# Editing a nanobody against a Megamonas tetratricopeptide repeat protein

The target, from a Megamonas tetratricopeptide repeat-containing protein: MFSFLKNLFGTNNNENSDNENIKKTIDTESLEKEFIQLKEQLSTSNDNNIIEILNKLGEVCTNLNKIDDAISYYEQSLKKQPTLGKASTDLLKLYNIKRKEASLAKDDNLIQFYLEKIDNLMKLNKETMKKSITY

The starting nanobody: DVQLVESGGGLVQAGGSLRLSCAASGFPLSLYDMYWGRQAPGKGREWVSGIIVSTGSIYYADSVKGRFTISRDNAKNTLYLQMNNLKPEDTALYYCARERNPFEDEYYWGQGTQVTVSS

The two are predicted to dock like this:
Amino acid sequence: MFSFLKNLFGTNNNENSDNENIKKTIDTESLEKEFIQLKEQLSTSNDNNIIEILNKLGEVCTNLNKIDDAISYYEQSLKKQPTLGKASTDLLKLYNIKRKEASLAKDDNLIQFYLEKIDNLMKLNKETMKKSITY
Amino acid sequence: DVQLVESGGGLVQAGGSLRLSCAASGFPLSLYDMYWGRQAPGKGREWVSGIIVSTGSIYYADSVKGRFTISRDNAKNTLYLQMNNLKPEDTALYYCARERNPFEDEYYWGQGTQVTVSS
């Protein structure tokens, strides 16, 4: 129950569009358009495509340098469908980016926070590996 | 050690108000998603409100919107639930929770504080 509500509010992006895109590159404008389209698809999606949409949102947010949003989308994806593929690899990379930034800032609480995130992902990957292979 | 201790419950008449507190220790409350939940006698647990740190979003169950307010004091490492216009159906054990594992439905829970609303 609580995880459903977290996912619902964790993806809330109340972005204002206005007349001023003048300082952004074409790549940024294209990515913002794709982000909006993916959010629309997510709100209307049946369960069959939701994993693909979440993974694509993670990629788009990463490319937009919206790292916290990218983390949230990849976490939602892996919660629904654990995998050792790109979503897991990308999320680990993002966690390490945030942990390294926290280390440079000497923010011990934030370092511990992302170490805990990494630990939970590594546990998920270990369980996923056990289910995926036969010894 | 992650620890959550609720207080501020009690007996109150319908229409009254209470403010619940959740004192957190072992982690900085400001970094983690935090929730209030409740369990009425003979019923399953339901969540009431939450703060999602990554987005800054605040959520309320429909049954409490406009009456309850979640807040926190990071300096005191304490989460609050202000409950106004209380109704008999708000009678429950109220507890706070911190996310333990984002890939599972796992939480650290407090012991809870009883709220009883008389008609």

The site is mostly helical. The binder's CDR1 lies against target Asn109, Leu110 and Phe113, while framework and CDR2 aromatics cover target Phe2, Leu5 and Phe9. CDR3 reaches a leucine-rich patch and forms salt bridges with target Lys6, Lys79 and Glu116.

All structures and binding effects here come from computation, not experiment. Numbering is sequential along each chain and follows no antibody scheme. Each trial edits the parent sequence, meaning the best design so far.

## The framework and CDR2 face

Benchmarked against the parent sequence, Tyr35Glu/Ser57Phe ranks far lower for predicted binding. Binder Tyr35, at the end of CDR1, rests on target Phe2, and Ser57 in CDR2 grazes target Phe9. The variant cannot be placed reliably. Trading an aromatic ring for a charge beside Phe2 is plausibly costly, but the two edits cannot be separated.

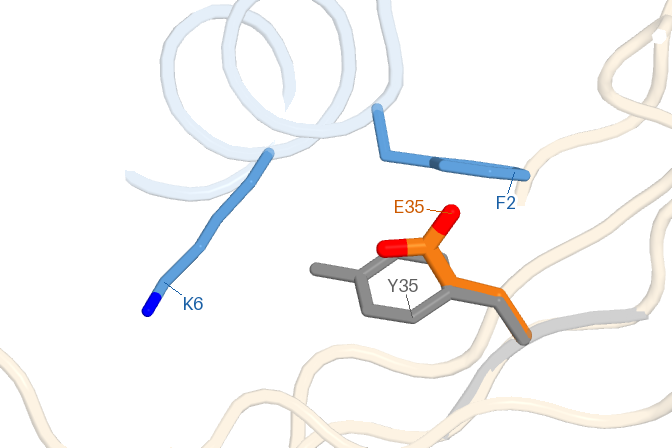
Tyr35Glu overlaid on the parent pose, with the old side chain gray, the new one orange, and target Phe2 and Lys6 blue. Dashes in these pictures mark polar contacts in a single prediction; only those that persist from model to model count as bonds in the text.

## CDR3 and the target helices

As a result of Glu104Lys, predicted affinity decreases. Binder Glu104 only brushes target Lys79, and the variant's binding position is uncertain. A positive charge here may be repelled by that lysine.

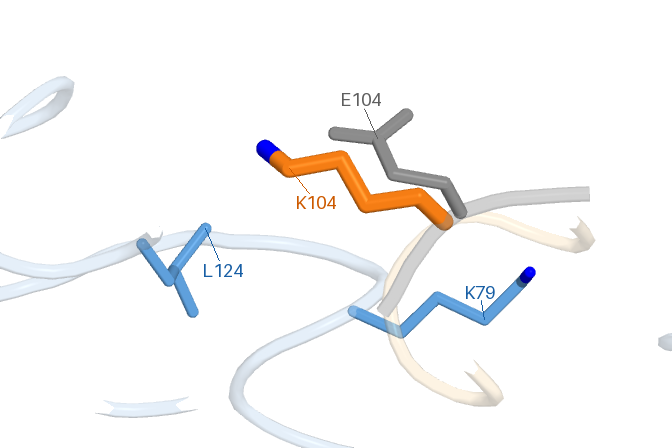
Glu104Lys overlaid on the parent pose, near target Lys79 and Leu124.

Incorporating Asp105Thr is expected to reduce affinity sharply. Binder Asp105 forms a salt bridge with target Lys79, which neutral threonine cannot replace. No dependable pose emerges, suggesting that the charge pair helps anchor CDR3.

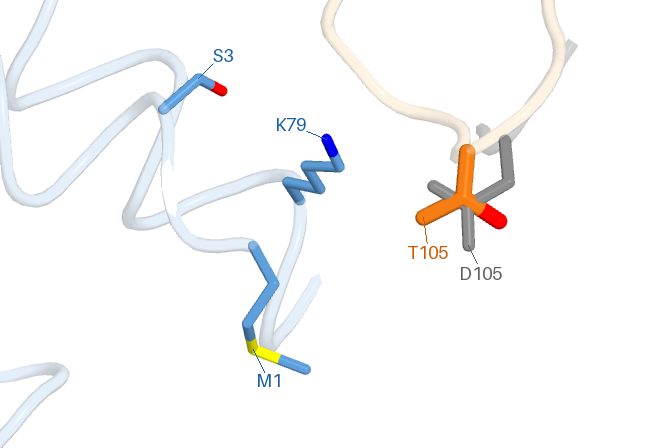
Asp105Thr with target Met1, Ser3 and Lys79.

Compared with the parent sequence, Glu104Asp ranks about equally for predicted binding and is not kept. The shorter acid gives up the faint touch on target Lys79 and finds no lasting partner, so that touch probably contributes little.

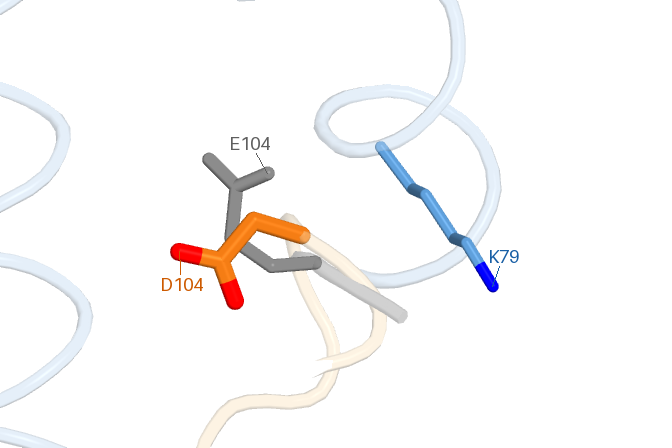
Glu104Asp with target Lys79.

With Arg98Asn/Pro102Trp, computed affinity falls steeply. Binder Arg98 pairs with target Glu116, while Pro102 skims target Lys6, Lys79, Lys117 and Asn120. The variant has no reliable placement. The lost salt bridge, the bulky tryptophan or both could be responsible.

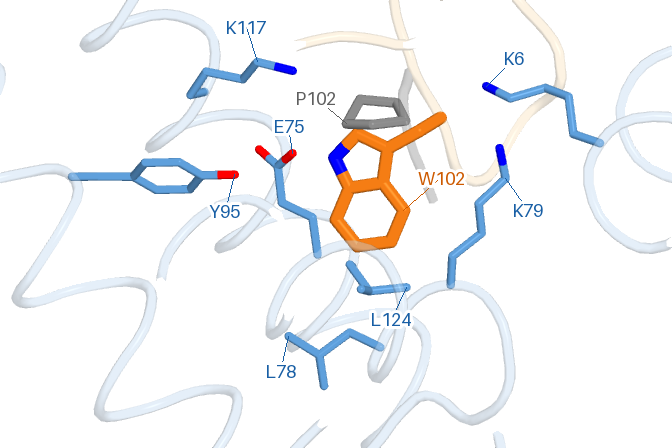
Pro102Trp among target Lys6, Glu75, Leu78, Lys79 and Lys117.

Incorporating Asn101Thr is predicted to reduce affinity greatly. Binder Asn101 sits against target Asn120, and with threonine the complex becomes uncertain. Threonine branches right beside the backbone, which may crowd this spot or distort the loop.

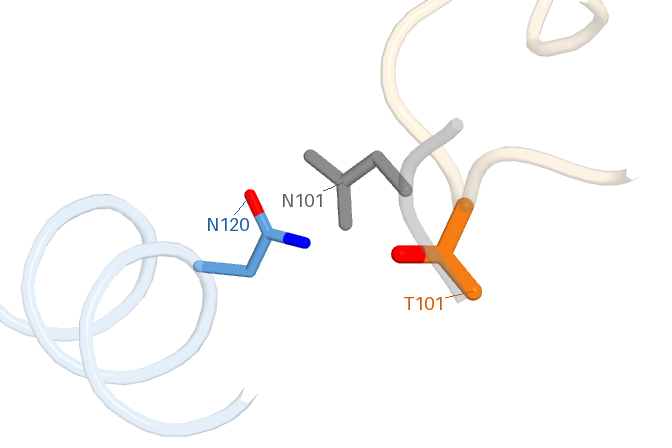
Asn101Thr overlaid on the parent pose, beside target Asn120.

Against the parent sequence, Phe103Pro ranks far lower for modelled binding. Binder Phe103 nestles among target Glu75, Leu78, Asn120, Leu121 and Leu124. Proline removes the ring that covers these leucines and also restricts the backbone, either of which could explain why no convincing pose remains.

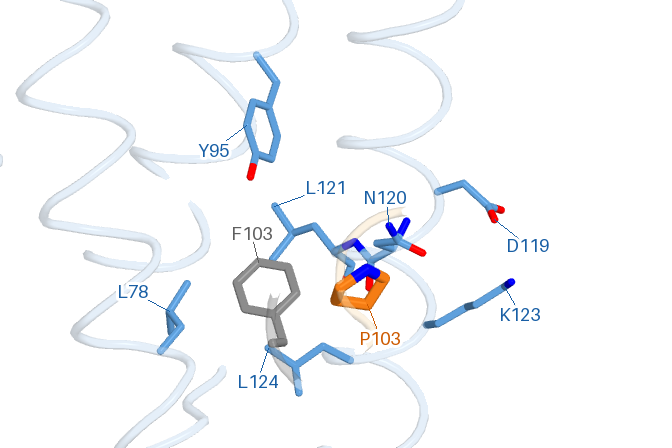
Phe103Pro overlaid on the parent pose, among target Leu78, Tyr95, Asn120, Leu121 and Leu124.

## The edges of the site

As a result of Ser30Gly/Glu104Tyr, predicted affinity increases. Binder position 30, in CDR1, has no persistent target contact before or after. At position 104, tyrosine exchanges the marginal touch on target Lys79 for packing against Lys123, Leu124 and Glu127. The pose shifts, and binder Glu106 gains a salt bridge with target Lys123.

A broad ring suits leucine and the hydrocarbon stem of lysine, so the contacts point toward Tyr104, although this trial does not isolate it. Both edits enter the parent sequence.

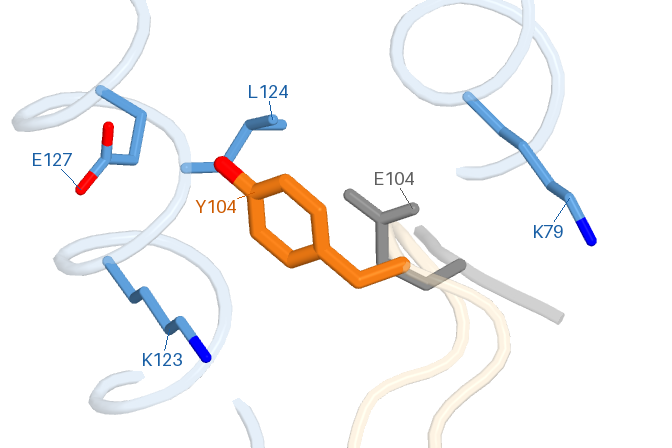
Glu104Tyr with target Lys79, Lys123, Leu124 and Glu127.

Incorporating Pro28Ala is expected to boost affinity, and the edit is carried forward. Alanine in CDR1 leans on target Asn109 just as proline does. The gains lie nearby: the backbone of binder Gly26 hydrogen-bonds to target Gln112, and binder Tyr32 now packs against target Glu116. Removing proline's constraint may let the loop settle closer.

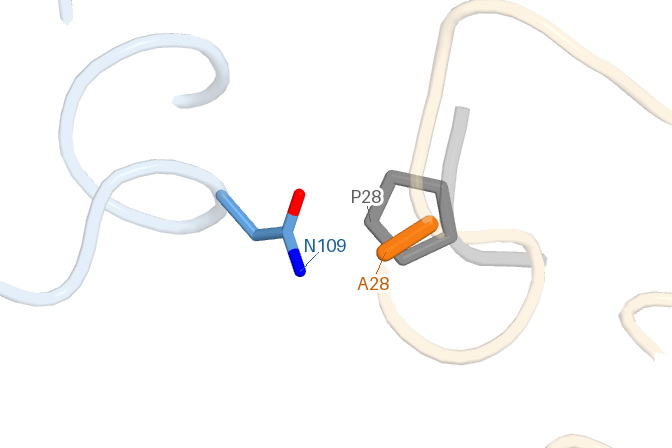
Pro28Ala beside target Asn109.

## The middle of CDR3

Benchmarked against the updated parent sequence, Asn101Pro ranks far lower for predicted binding. The contact between binder Asn101 and target Asn120 gives way to an uncertain arrangement. Proline lacks both a polar side chain and a backbone NH, and may force an unsuitable turn.

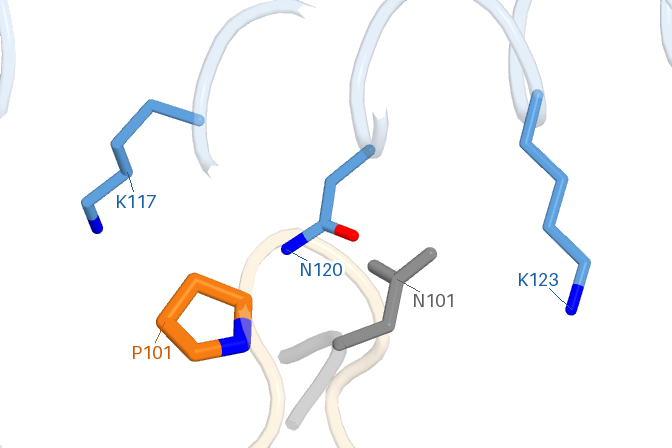
Asn101Pro overlaid on the parent pose, near target Lys117, Asn120 and Lys123.

With Asn101His/Phe103Trp, modelled affinity drops heavily. Both binder residues grow, one against target Asn120 and the other in the patch around target Leu78, Leu121 and Leu124. No trustworthy pose results. Crowding is a reasonable guess, but it cannot be assigned to either edit.

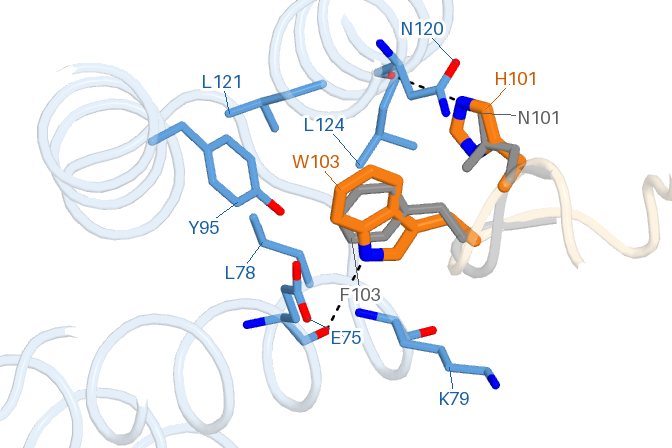
Asn101His/Phe103Trp among target Leu78, Tyr95, Asn120, Leu121 and Leu124.

Incorporating Asn101Arg/Tyr104Phe is predicted to weaken binding severely. In the parent sequence, Asn101 meets target Asn120 and Tyr104 lies on target Lys123 and Leu124, whereas the variant's contacts cannot be established. Phenylalanine keeps the ring, making the long, charged arginine the likelier cause, though the missing hydroxyl may also matter.

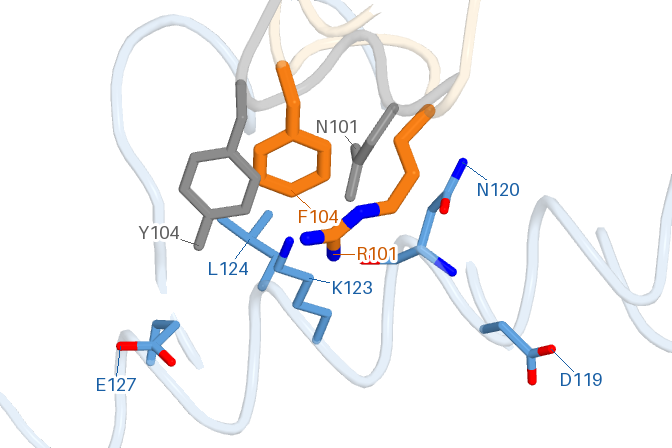
Asn101Arg/Tyr104Phe overlaid on the parent pose, near target Asn120, Lys123, Leu124 and Glu127.

Set beside the parent sequence, Asn101Ser ranks about equally for computed binding and is not adopted. Serine only just reaches target Asn120. Binder Pro102 gains packing on target Glu75 and Asn120 but loses a backbone hydrogen bond to Lys79. Binder Phe103 trades target Lys79 for Leu91, and binder Tyr32 loses its packing on target Glu116. These changes appear to cancel, suggesting that a small polar residue fits position 101.

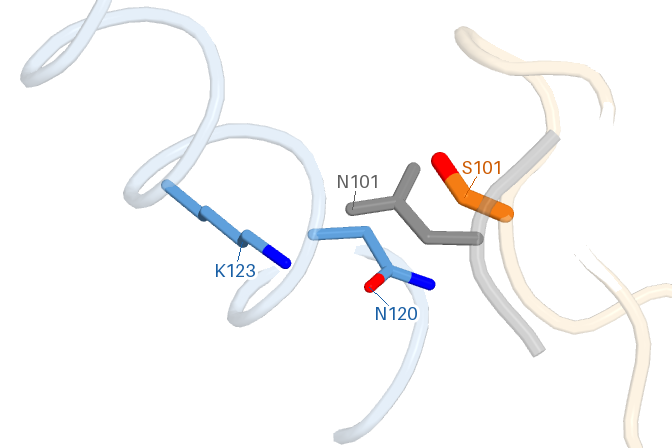
Asn101Ser with target Asn120 and Lys123.

As a result of Pro102Tyr, predicted affinity increases, and the edit joins the parent sequence. Tyrosine retains the backbone hydrogen bond to target Lys79, adds packing against Ser3, Lys6, Glu75 and Lys79, and hydrogen-bonds to Asn7. Binder Glu99 also gains a salt bridge with target Lys117. A ring with a polar tip seems well suited to filling this polar space between the target's N-terminal segment and the helix bearing Lys79.

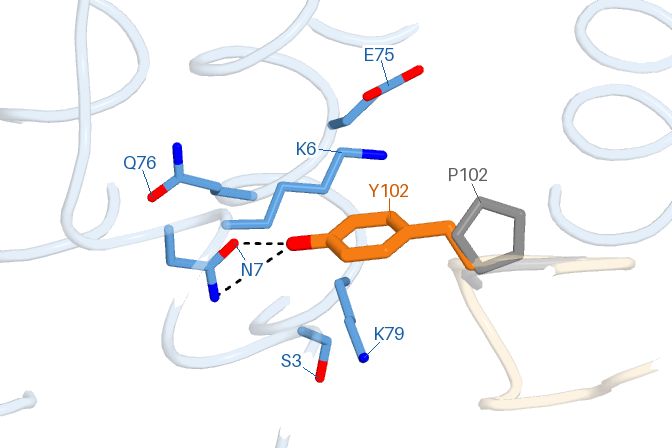
Pro102Tyr, with the earlier binder overlaid on the new pose, among target Ser3, Lys6, Asn7, Glu75, Gln76 and Lys79.

Incorporating Asp105Tyr is expected to reduce affinity. Binder Asp105 now hydrogen-bonds to target Ser3 as well as pairing with Lys79. Tyrosine merely rests against Lys79, and the bridge from binder Glu99 to target Lys117 disappears. Together with the threonine result, this suggests that packing is a poor substitute for charge here.

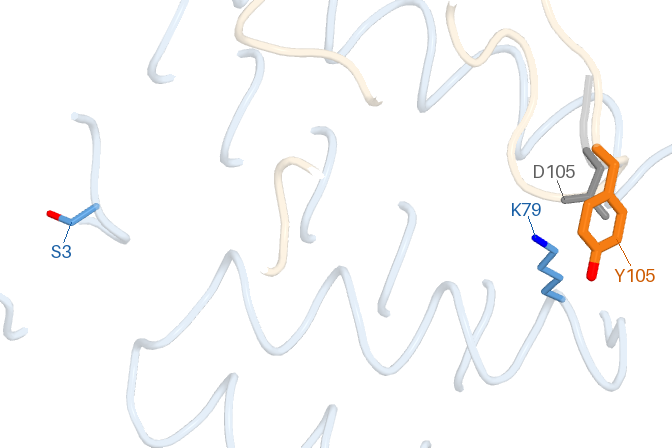
Asp105Tyr with target Ser3 and Lys79.

## The CDR2 and CDR3 flanks

Benchmarked against the parent sequence, Ser54Tyr ranks about the same for predicted binding and is left out. Binder Ser54, in CDR2, scarcely meets target Thr11, while tyrosine reaches Asp68, Asp69 and Ser72 and hydrogen-bonds to Asp69. However, binder Glu99 loses its bridge to target Lys117. That loss, or the cost of stripping water from acidic residues, may offset the new contacts.

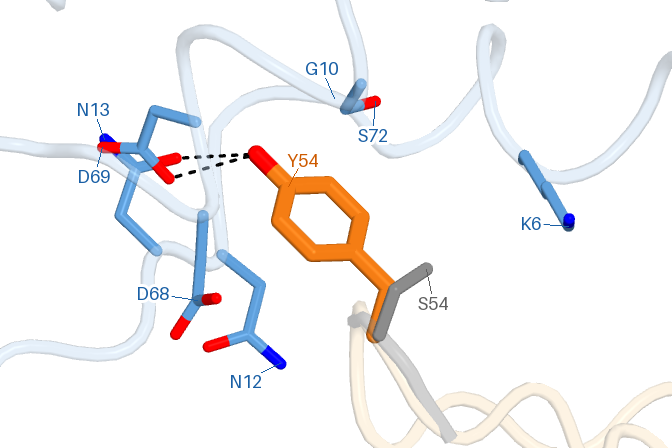
Ser54Tyr with nearby target residues including Asp68, Asp69 and Ser72.

With Tyr104Asp, computed affinity decreases, so tyrosine stays. The binder's ring covers target Lys123 and Leu124, whereas aspartate holds no stable contact and the pose shifts. Because Gly30 is present in both designs, this comparison supports a contribution from Tyr104 itself.

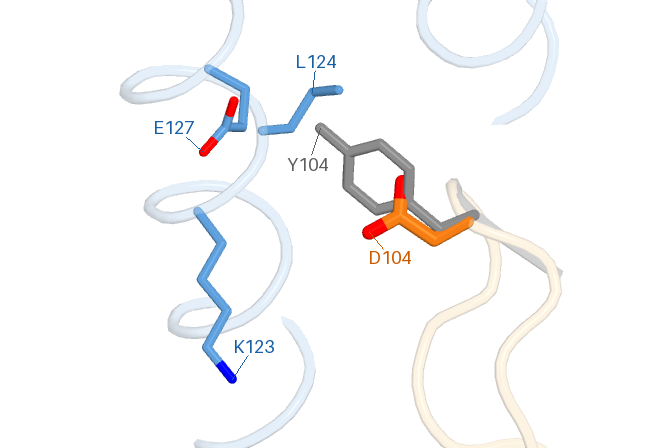
Tyr104Asp with target Lys123, Leu124 and Glu127.

## The whole interface

The best design carries Pro28Ala/Ser30Gly/Pro102Tyr/Glu104Tyr. It ranks far above the start for predicted binding, and its interface is modelled with confidence.

Its sequence: DVQLVESGGGLVQAGGSLRLSCAASGFALGLYDMYWGRQAPGKGREWVSGIIVSTGSIYYADSVKGRFTISRDNAKNTLYLQMNNLKPEDTALYYCARERNYFYDEYYWGQGTQVTVSS

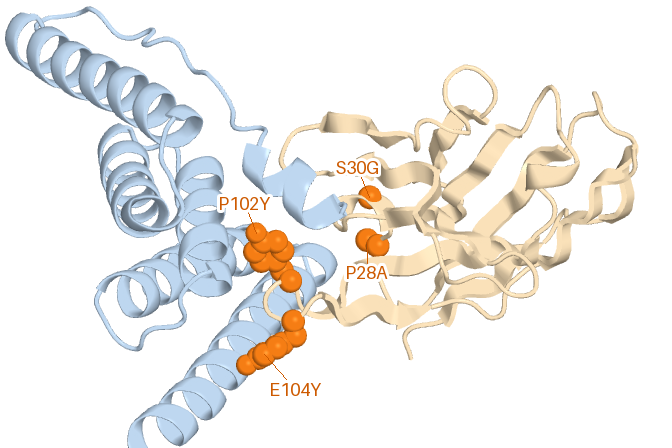
The final complex, with the target pale blue, the binder pale orange, and side chains that differ from the start as orange spheres.

For this target, the predictions favor a CDR3 with an aromatic center flanked by charges. Binder Tyr102 spans target Lys6, Asn7 and Lys79, Phe103 covers the leucine patch, and Tyr104 lies along target Lys123 and Leu124. Position 105 is best left acidic, facing target Lys79. Binder Arg98, Glu99 and Glu106 also meet opposite charges, though none is tested alone. Position 101 favors asparagine or serine. In CDR1, alanine is preferred to proline at 28, while Leu31 and Tyr32 cover target Phe113.

The predictions disfavor threonine or proline at binder position 101, proline at 103, charged residues at 104 and loss of the acid at 105. Larger residues at 101 or 103, and replacements for Tyr35 or Arg98, also look risky, although that evidence comes only from paired edits.